An exposed strand edge poses a mixed chemical problem: its backbone offers hydrogen bonds that water can also make, while the side chains around it range from oily to charged. Our target, an inositol monophosphatase family protein from Nocardiopsis, presented such an edge, flanked by loops and a helix, to a nanobody. All structures and binding effects described here were computed, and none was measured.

The target sequence: PPRPAPPGRGVLTDNTPGPEGIARRVGDRFGYGGYLESGSISLKLCLVAEGSAHLFVKDVPVRDWDVAAPALVLEEVGGLVTRLDGSPFDYRGPYEHTGLVGAADPAACRAVSDWLGC

The starting nanobody: QVQLVESGGGLVQAGDSLTLSCAASGRTFSTPVMGWFRQHPGKEREFVASILWSNGRTYYADSVKGRFTISRDDVKNMVYLQMNSLKPEDTAVYYCAAARVYSIDRPDLPLDYWGQGTQVTVSS

Modelled complex:
Amino acid sequence: PPRPAPPGRGVLTDNTPGPEGIARRVGDRFGYGGYLESGSISLKLCLVAEGSAHLFVKDVPVRDWDVAAPALVLEEVGGLVTRLDGSPFDYRGPYEHTGLVGAADPAACRAVSDWLGC
Amino acid sequence: QVQLVESGGGLVQAGDSLTLSCAASGRTFSTPVMGWFRQHPGKEREFVASILWSNGRTYYADSVKGRFTISRDDVKNMVYLQMNSLKPEDTAVYYCAAARVYSIDRPDLPLDYWGQGTQVTVSS
Repeated sequence: PPRPAPPGRGVLTDNTPGPEGIARRVGDRFGYGGYLESGSISLKLCLVAEGSAHLFVKDVPVRDWDVAAPALVLEEVGGLVTRLDGSPFDYRGPYEHTGLVGAADPAACRAVSDWLGC
Repeated sequence: QVQLVESGGGLVQAGDSLTLSCAASGRTFSTPVMGWFRQHPGKEREFVASILWSNGRTYYADSVKGRFTISRDDVKNMVYLQMNSLKPEDTAVYYCAAARVYSIDRPDLPLDYWGQGTQVTVSS
């Protein structure tokens, strides 16, 4: 089942010591006050899947091998992973995709991708 | 603003157990992590344990794994540190701490909000 962030208690994850760039913009817009720093894309998606974080958003190229397995895990527990524009991932190639949005609640994932205007 | 008040410290003998408590108040909803640090005389504060509010995931310093357990009570806004098999080297001032920003890869980094500390003394 989806796991929406409680109001005011949403937790973002990214790889900087504090939220920067797209993570800061999304966190400010949607009220994500908490932040977990972690270094790898696959670990951050797993943090969302396990419930440590609620949202991970990235606007740099991402690779199939960093996304495919943890995306399946997140989706198995009721979350969603999409490209920045909200479209689903296609893991058949090319190896790289432009960014991602991963969330514990599919509605939050879609709200973020809609707001980003991609 | 988050306020943290520790309790439960004291003098015990090696091998004893002790439970520390931390009462949190204020804007605790914006601190995804709470934890415990300790400071030995003349040394910097060192990480002991931490817990995430979101799912209860815990982290421990190697020196306390298997002996200490961190837990929390979301209803009471309390965080606990159960300390078993205490050793003289566990003697320190123990601080409750919390943060809005937390590094999963570096759980040992200092946090943002701190209590006043509670003394634990373990005699041999």

Residues are numbered sequentially along each chain, without an antibody scheme. In the starting model, the nanobody's CDR3 ran alongside the strand, pairing the backbone of R100, Y102 and I104 with target Y35 and E37. CDR2 covered the stretch from target E50 to S52, and CDR1 lay near target R9 and G34. A script chose the mutations, making each variant from the best design so far.

## Variant 1: L52Q and I104T

The combination of L52Q in CDR2 and I104T in CDR3 was predicted to impair binding severely. L52 had rested against target L36 and S52, and I104 against target S38 and L47. With both made polar, the nanobody could not be placed reliably. Those target leucines probably preferred nonpolar partners, although the two mutations could not be judged separately.

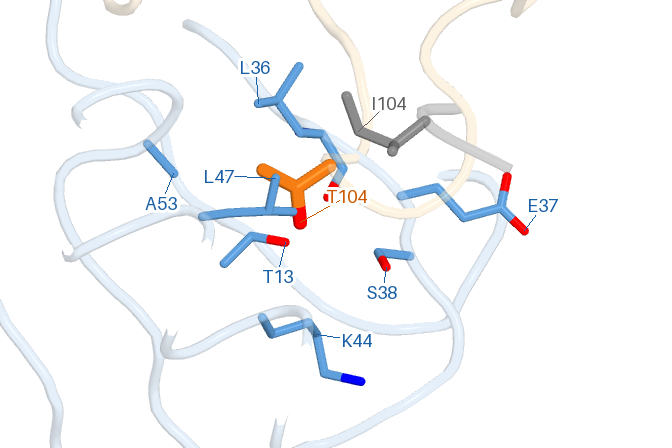
I104T, overlaid on the earlier pose, with the old side chain gray, the new one orange, and target residues including L36, S38 and L47 blue. Throughout, dashed lines are the polar contacts of just the one model drawn; the description keeps to bonds found in a majority of the models.

## Variant 2: P32L, Y102S and I104N

P32L in CDR1, with Y102S and I104N in CDR3, scored far below the starting design. P32 had touched target G34, while Y102 and I104 had covered target L36 and L47. No trustworthy binding geometry emerged, so the loss of nonpolar cover was only a plausible explanation.

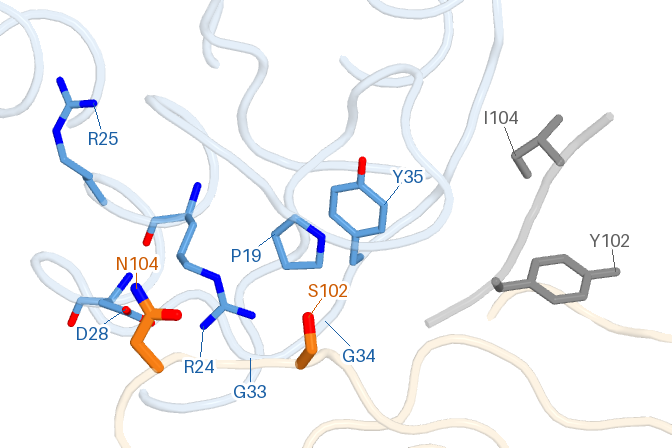
I104N and Y102S, overlaid on the earlier pose, with target residues including P19, G33, G34 and Y35.

## Variant 3: S30D

On its own, S30D in CDR1 was predicted to improve binding, and it was carried forward. Serine had only grazed target G33, in the loop leading into the strand, whereas aspartate settled against it. No salt bridge appeared, so the extra reach may have mattered more than the charge.

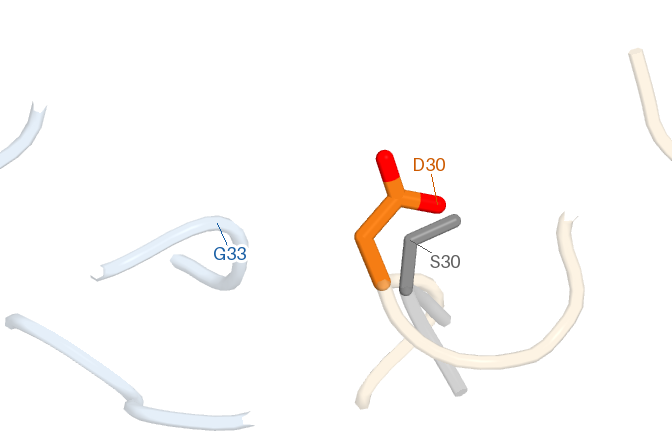
S30D beside target G33.

## Variant 4: L52Y, R100F and S103N

L52Y in CDR2, together with R100F and S103N in CDR3, was predicted to be highly damaging. R100 had hydrogen-bonded to the backbone of target G33, S103 had touched target E37, and L52 had met target L36 and S52. The new complex was too uncertain to interpret. Crowding at position 52 or 103 was one possible cause.

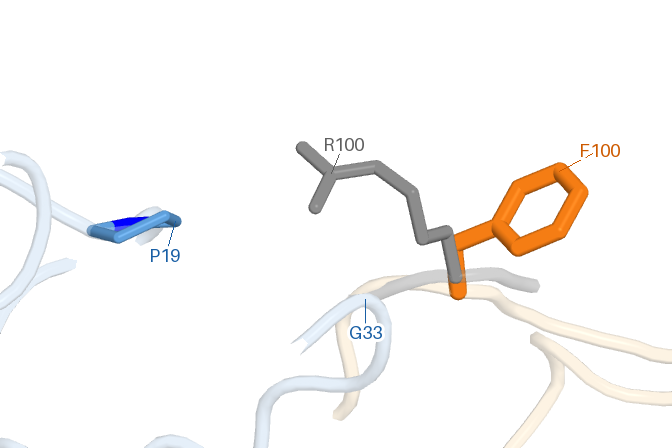
R100F with target P19 and G33.

## Variant 5: D30H, R100I and V101F

D30H in CDR1, with R100I and V101F in CDR3, was predicted to be tolerated, with no clear gain, and was not kept. H30 touched target R9 instead of G33. I100 lost arginine's hydrogen bond to target G33 but preserved the backbone pairing with target Y35. F101 reached beyond that tyrosine to target G18 and P19, while I104 lost contact with target L36. Gains and losses may have cancelled.

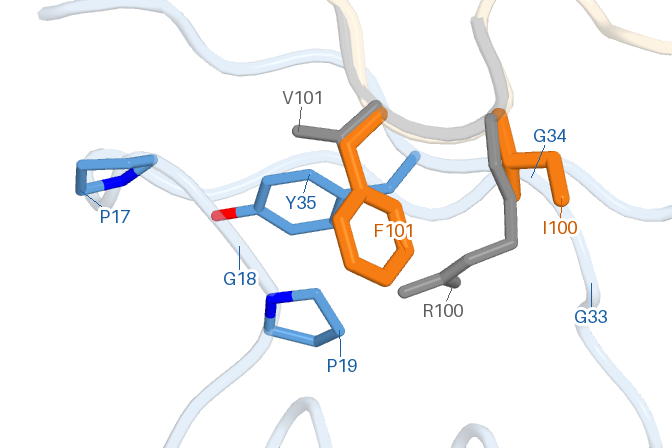
V101F and R100I with target residues including G18, P19, G33 and Y35.

## Variant 6: N55G and Y102W

Pairing N55G in CDR2 with Y102W in CDR3 was predicted to be advantageous, and both were retained. Glycine gave up asparagine's hydrogen bond to the backbone of target E50 and used its own backbone to bond with target S52. Tryptophan preserved the strand pairing and the contact with target L36.

Elsewhere, R57 gained contact with target L47 and S103 bonded to target E37, although W53 drew away from target P6 and R9. An easier turn at glycine or a broader ring over the leucine could have helped, but neither was tested alone.

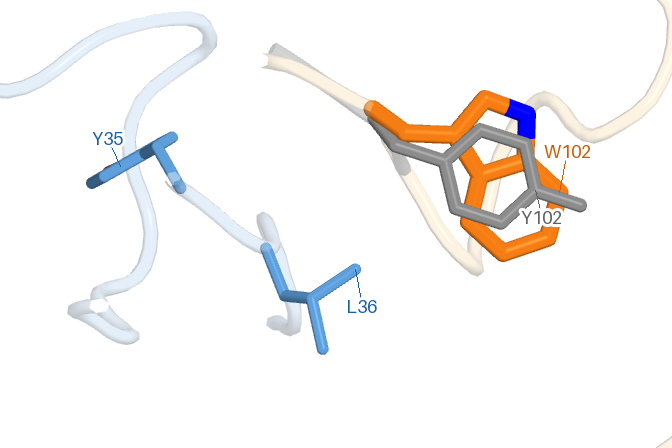
Y102W with target Y35 and L36.

## Variant 7: R27W

R27W in CDR1 scored about level with the best design so far and was set aside. Neither arginine nor tryptophan made lasting contact with the target, which probably explained why such different chemistry mattered so little.

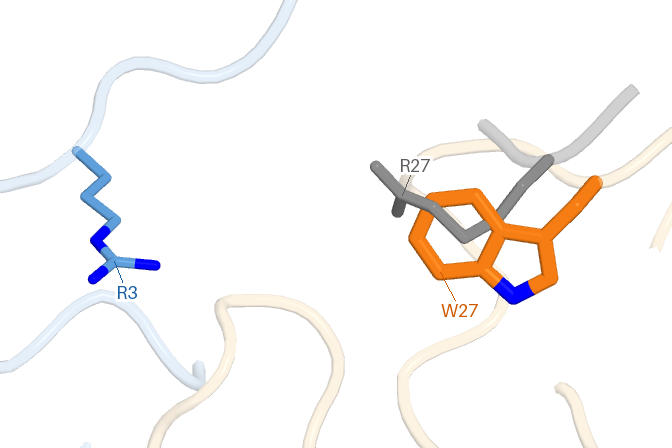
R27W with target R3.

## Variant 8: P32T, R57H and D105N

P32T, R57H and D105N, one in each CDR, were predicted to impair binding greatly. The nanobody shifted on the target. P32 had by now been resting on target V11 and L36, but threonine met target G33 instead. R57 had lain against target L47 and formed a salt bridge with target E50; the shorter, largely neutral histidine did neither. A new hydrogen bond from N105 to the backbone of target E37 apparently could not compensate.

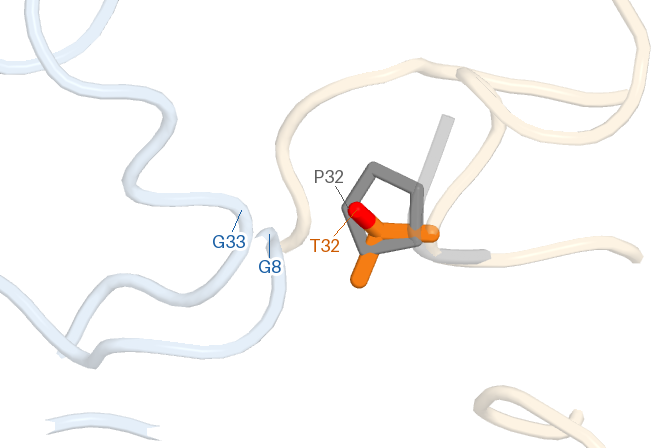
P32T with target G8 and G33, the old binder overlaid on the new pose.

## Variant 9: G55T and S103W

G55T in CDR2 and S103W in CDR3 together scored far below the best design so far. G55 had hydrogen-bonded to target S52, and S103 to target E37. No dependable arrangement was found for the larger replacements, suggesting that at least one of these positions had little room to spare.

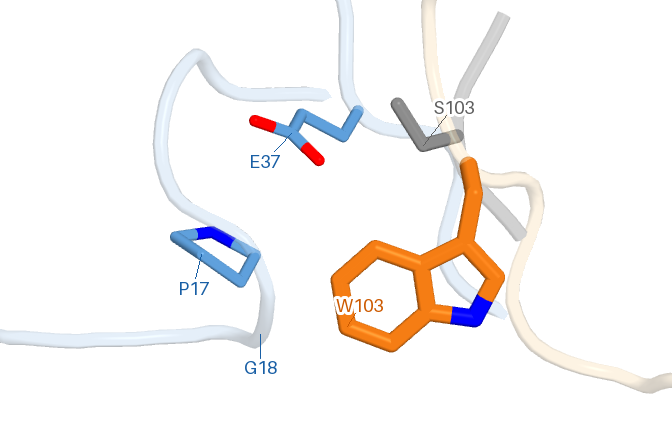
S103W, overlaid on the earlier pose, with target P17, G18 and E37.

## Variant 10: P32F and W102L

P32F in CDR1 with W102L in CDR3 was predicted to be severely damaging. Both original residues had leaned on target L36, and the variant's placement was uncertain. Since both replacements were nonpolar, shape or proline's backbone rigidity seemed to matter beyond oiliness alone.

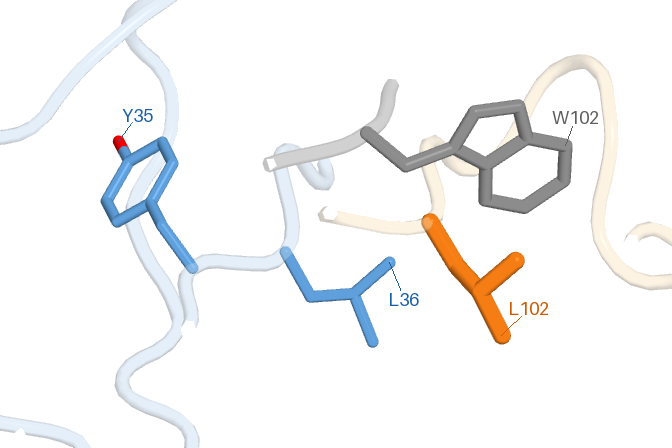
W102L with target Y35 and L36.

## Variant 11: F29D

The single CDR1 mutation F29D scored above the best design so far and was adopted. Phenylalanine had lain against target R3, A5 and P6, while aspartate only brushed target R9, V11 and H54. These weaker contacts did not explain the gain. A negative charge may have suited the nearby target arginines, though no salt bridge was seen.

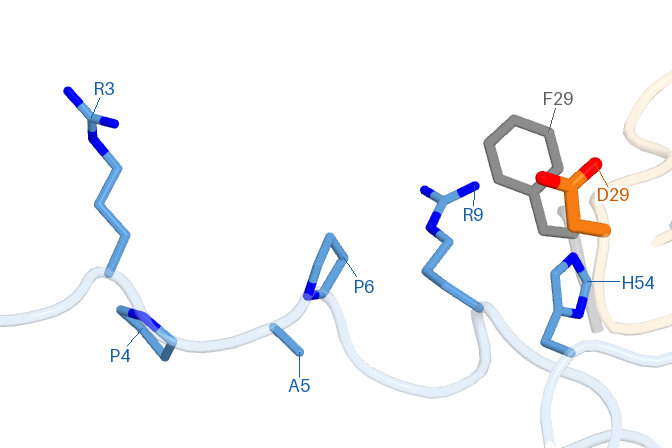
F29D with target residues including R3, P6, R9 and H54.

## Variant 12: P32N, S54Y and G55T

P32N in CDR1, with S54Y and G55T in CDR2, was predicted to impair binding sharply. N32 still touched target V11 and L36, Y54 reached target V11 and H54 instead of G51, and T55 hydrogen-bonded to target S52. R57, however, no longer nestled against target E50. With so much contact remaining, the cause was unclear; placing a polar amide against nonpolar side chains may have been costly.

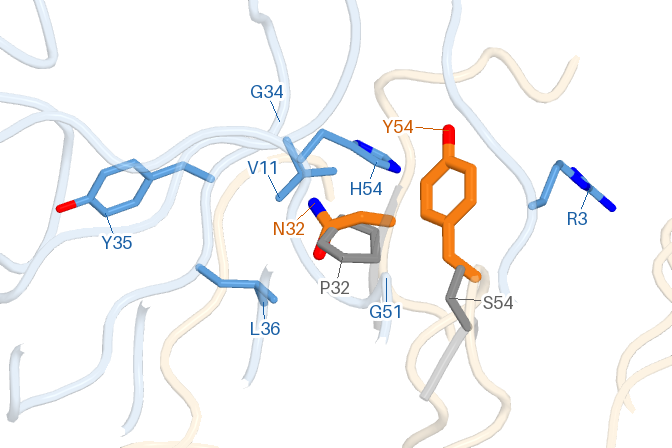
S54Y and P32N with target residues including V11, L36, G51 and H54.

## Variant 13: D29G, P32A and G55L

D29G and P32A in CDR1, plus G55L in CDR2, scored far below the best design so far. Position 29 stayed at the fringe. Alanine kept proline's contact with target L36 but not V11, and leucine lost glycine's backbone bond to target S52. R57 again fitted less closely against target E50. Both loops appeared to loosen, despite a new bond from S54 to the backbone of target G51.

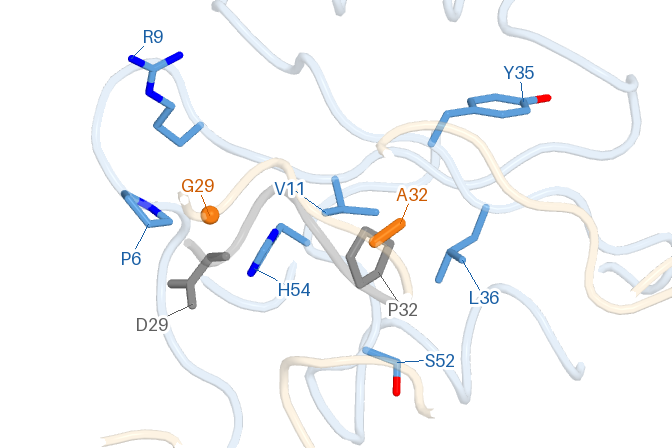
P32A and D29G with target residues including R9, V11 and L36.

## Variant 14: D105E

D105E in CDR3 was predicted to be tolerated, leaving binding about unchanged, and was not adopted here. Aspartate had bonded to the backbone of target G39 while sitting near the like charge of target E37. The longer glutamate kept that bond, avoided the close approach and added a hydrogen bond to target S38. The tidier contacts brought no clear benefit, perhaps because water competed for these polar groups.

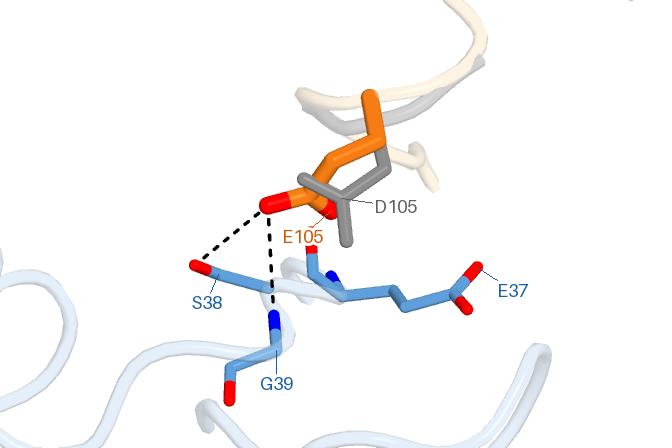
D105E with target E37, S38 and G39.

## Variant 15: D29N, L52H and S54A

D29N in CDR1, with L52H and S54A in CDR2, was predicted to be very damaging. N29 remained peripheral, and A54 only skimmed target G51, where serine had rested. Histidine hydrogen-bonded to target S52 but abandoned leucine's contact with target L36. P32 also left that target leucine, G55 lost its bond to target S52, and R57 sat less snugly on target E50. The new polar bonds seemed a poor exchange.

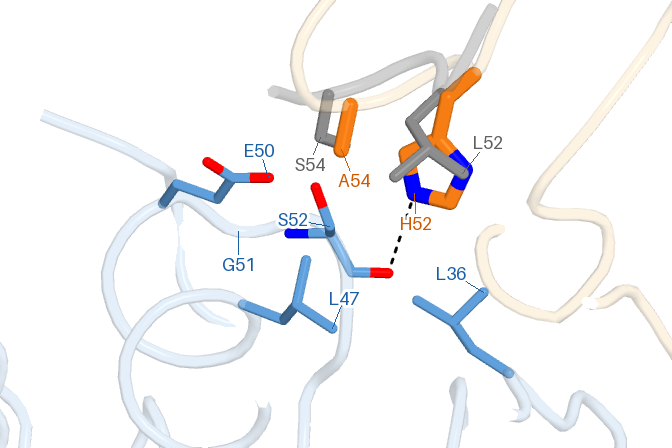
L52H and S54A with target residues including L36, E50, G51 and S52.

## Variant 16: V101I, I104L and D105E

V101I, I104L and D105E, all in CDR3, were together predicted to improve binding, and all were kept. I101 stayed against target Y35. L104 preserved the backbone pairing with target E37 and covered target L36 and L47, where isoleucine had met L43 and L47. E105 held the bond to target G39 without crowding the charge of target E37. Because D105E alone had changed little, the gain probably involved one or both nonpolar mutations, possibly in concert with it.

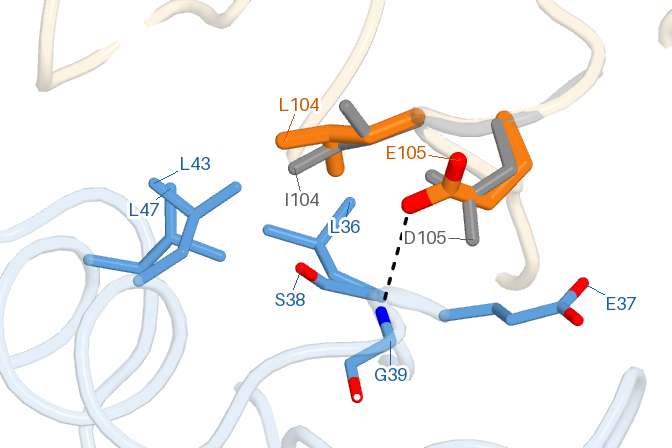
I104L and D105E with target residues including L36, E37, G39 and L47.

## The resulting design

The best design overall carried F29D, S30D, N55G, V101I, Y102W, I104L and D105E, and its predicted binding scored far above that of the starting nanobody.

Its sequence: QVQLVESGGGLVQAGDSLTLSCAASGRTDDTPVMGWFRQHPGKEREFVASILWSGGRTYYADSVKGRFTISRDDVKNMVYLQMNSLKPEDTAVYYCAAARIWSLERPDLPLDYWGQGTQVTVSS

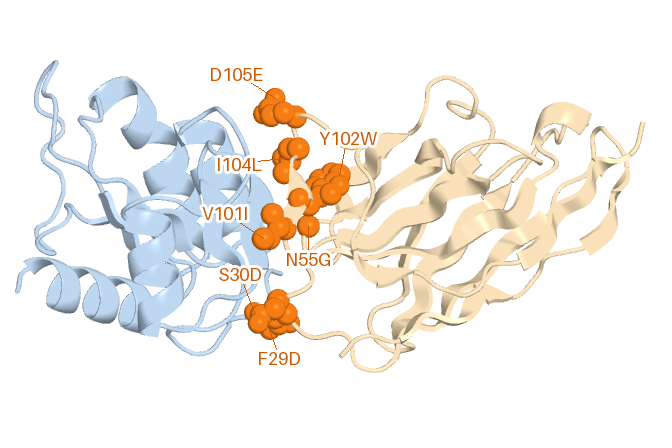
The whole final complex, with the target pale blue, the binder pale orange and the side chains that differ from the start as orange spheres.

So what did this target want from a binder? The predictions favored a CDR3 whose backbone, at positions 100, 102 and 104, paired with target Y35 and E37. Around that pairing they favored nonpolar cover: P32, L52, W102 and L104 converged on target L36, while I101 lay against target Y35.

At the rim, the favored design used R57 for a salt bridge with target E50, glycine at 55 beside target S52, a small hydrogen-bonding serine at 103 for target E37, and either acidic residue at 105 for the backbone of target G39. Aspartates at 29 and 30 were the only gains traced to single mutations.

The predictions disfavored every variant that replaced P32, L52 or R57, made 104 polar, enlarged S103, or put threonine or leucine at 55. Those mutations always came with others, so individual blame remained uncertain. On balance, the models favored preserving the strand pairing, refining the nonpolar fit conservatively, and avoiding polar substitutions against the target's leucines, even when they offered new hydrogen bonds.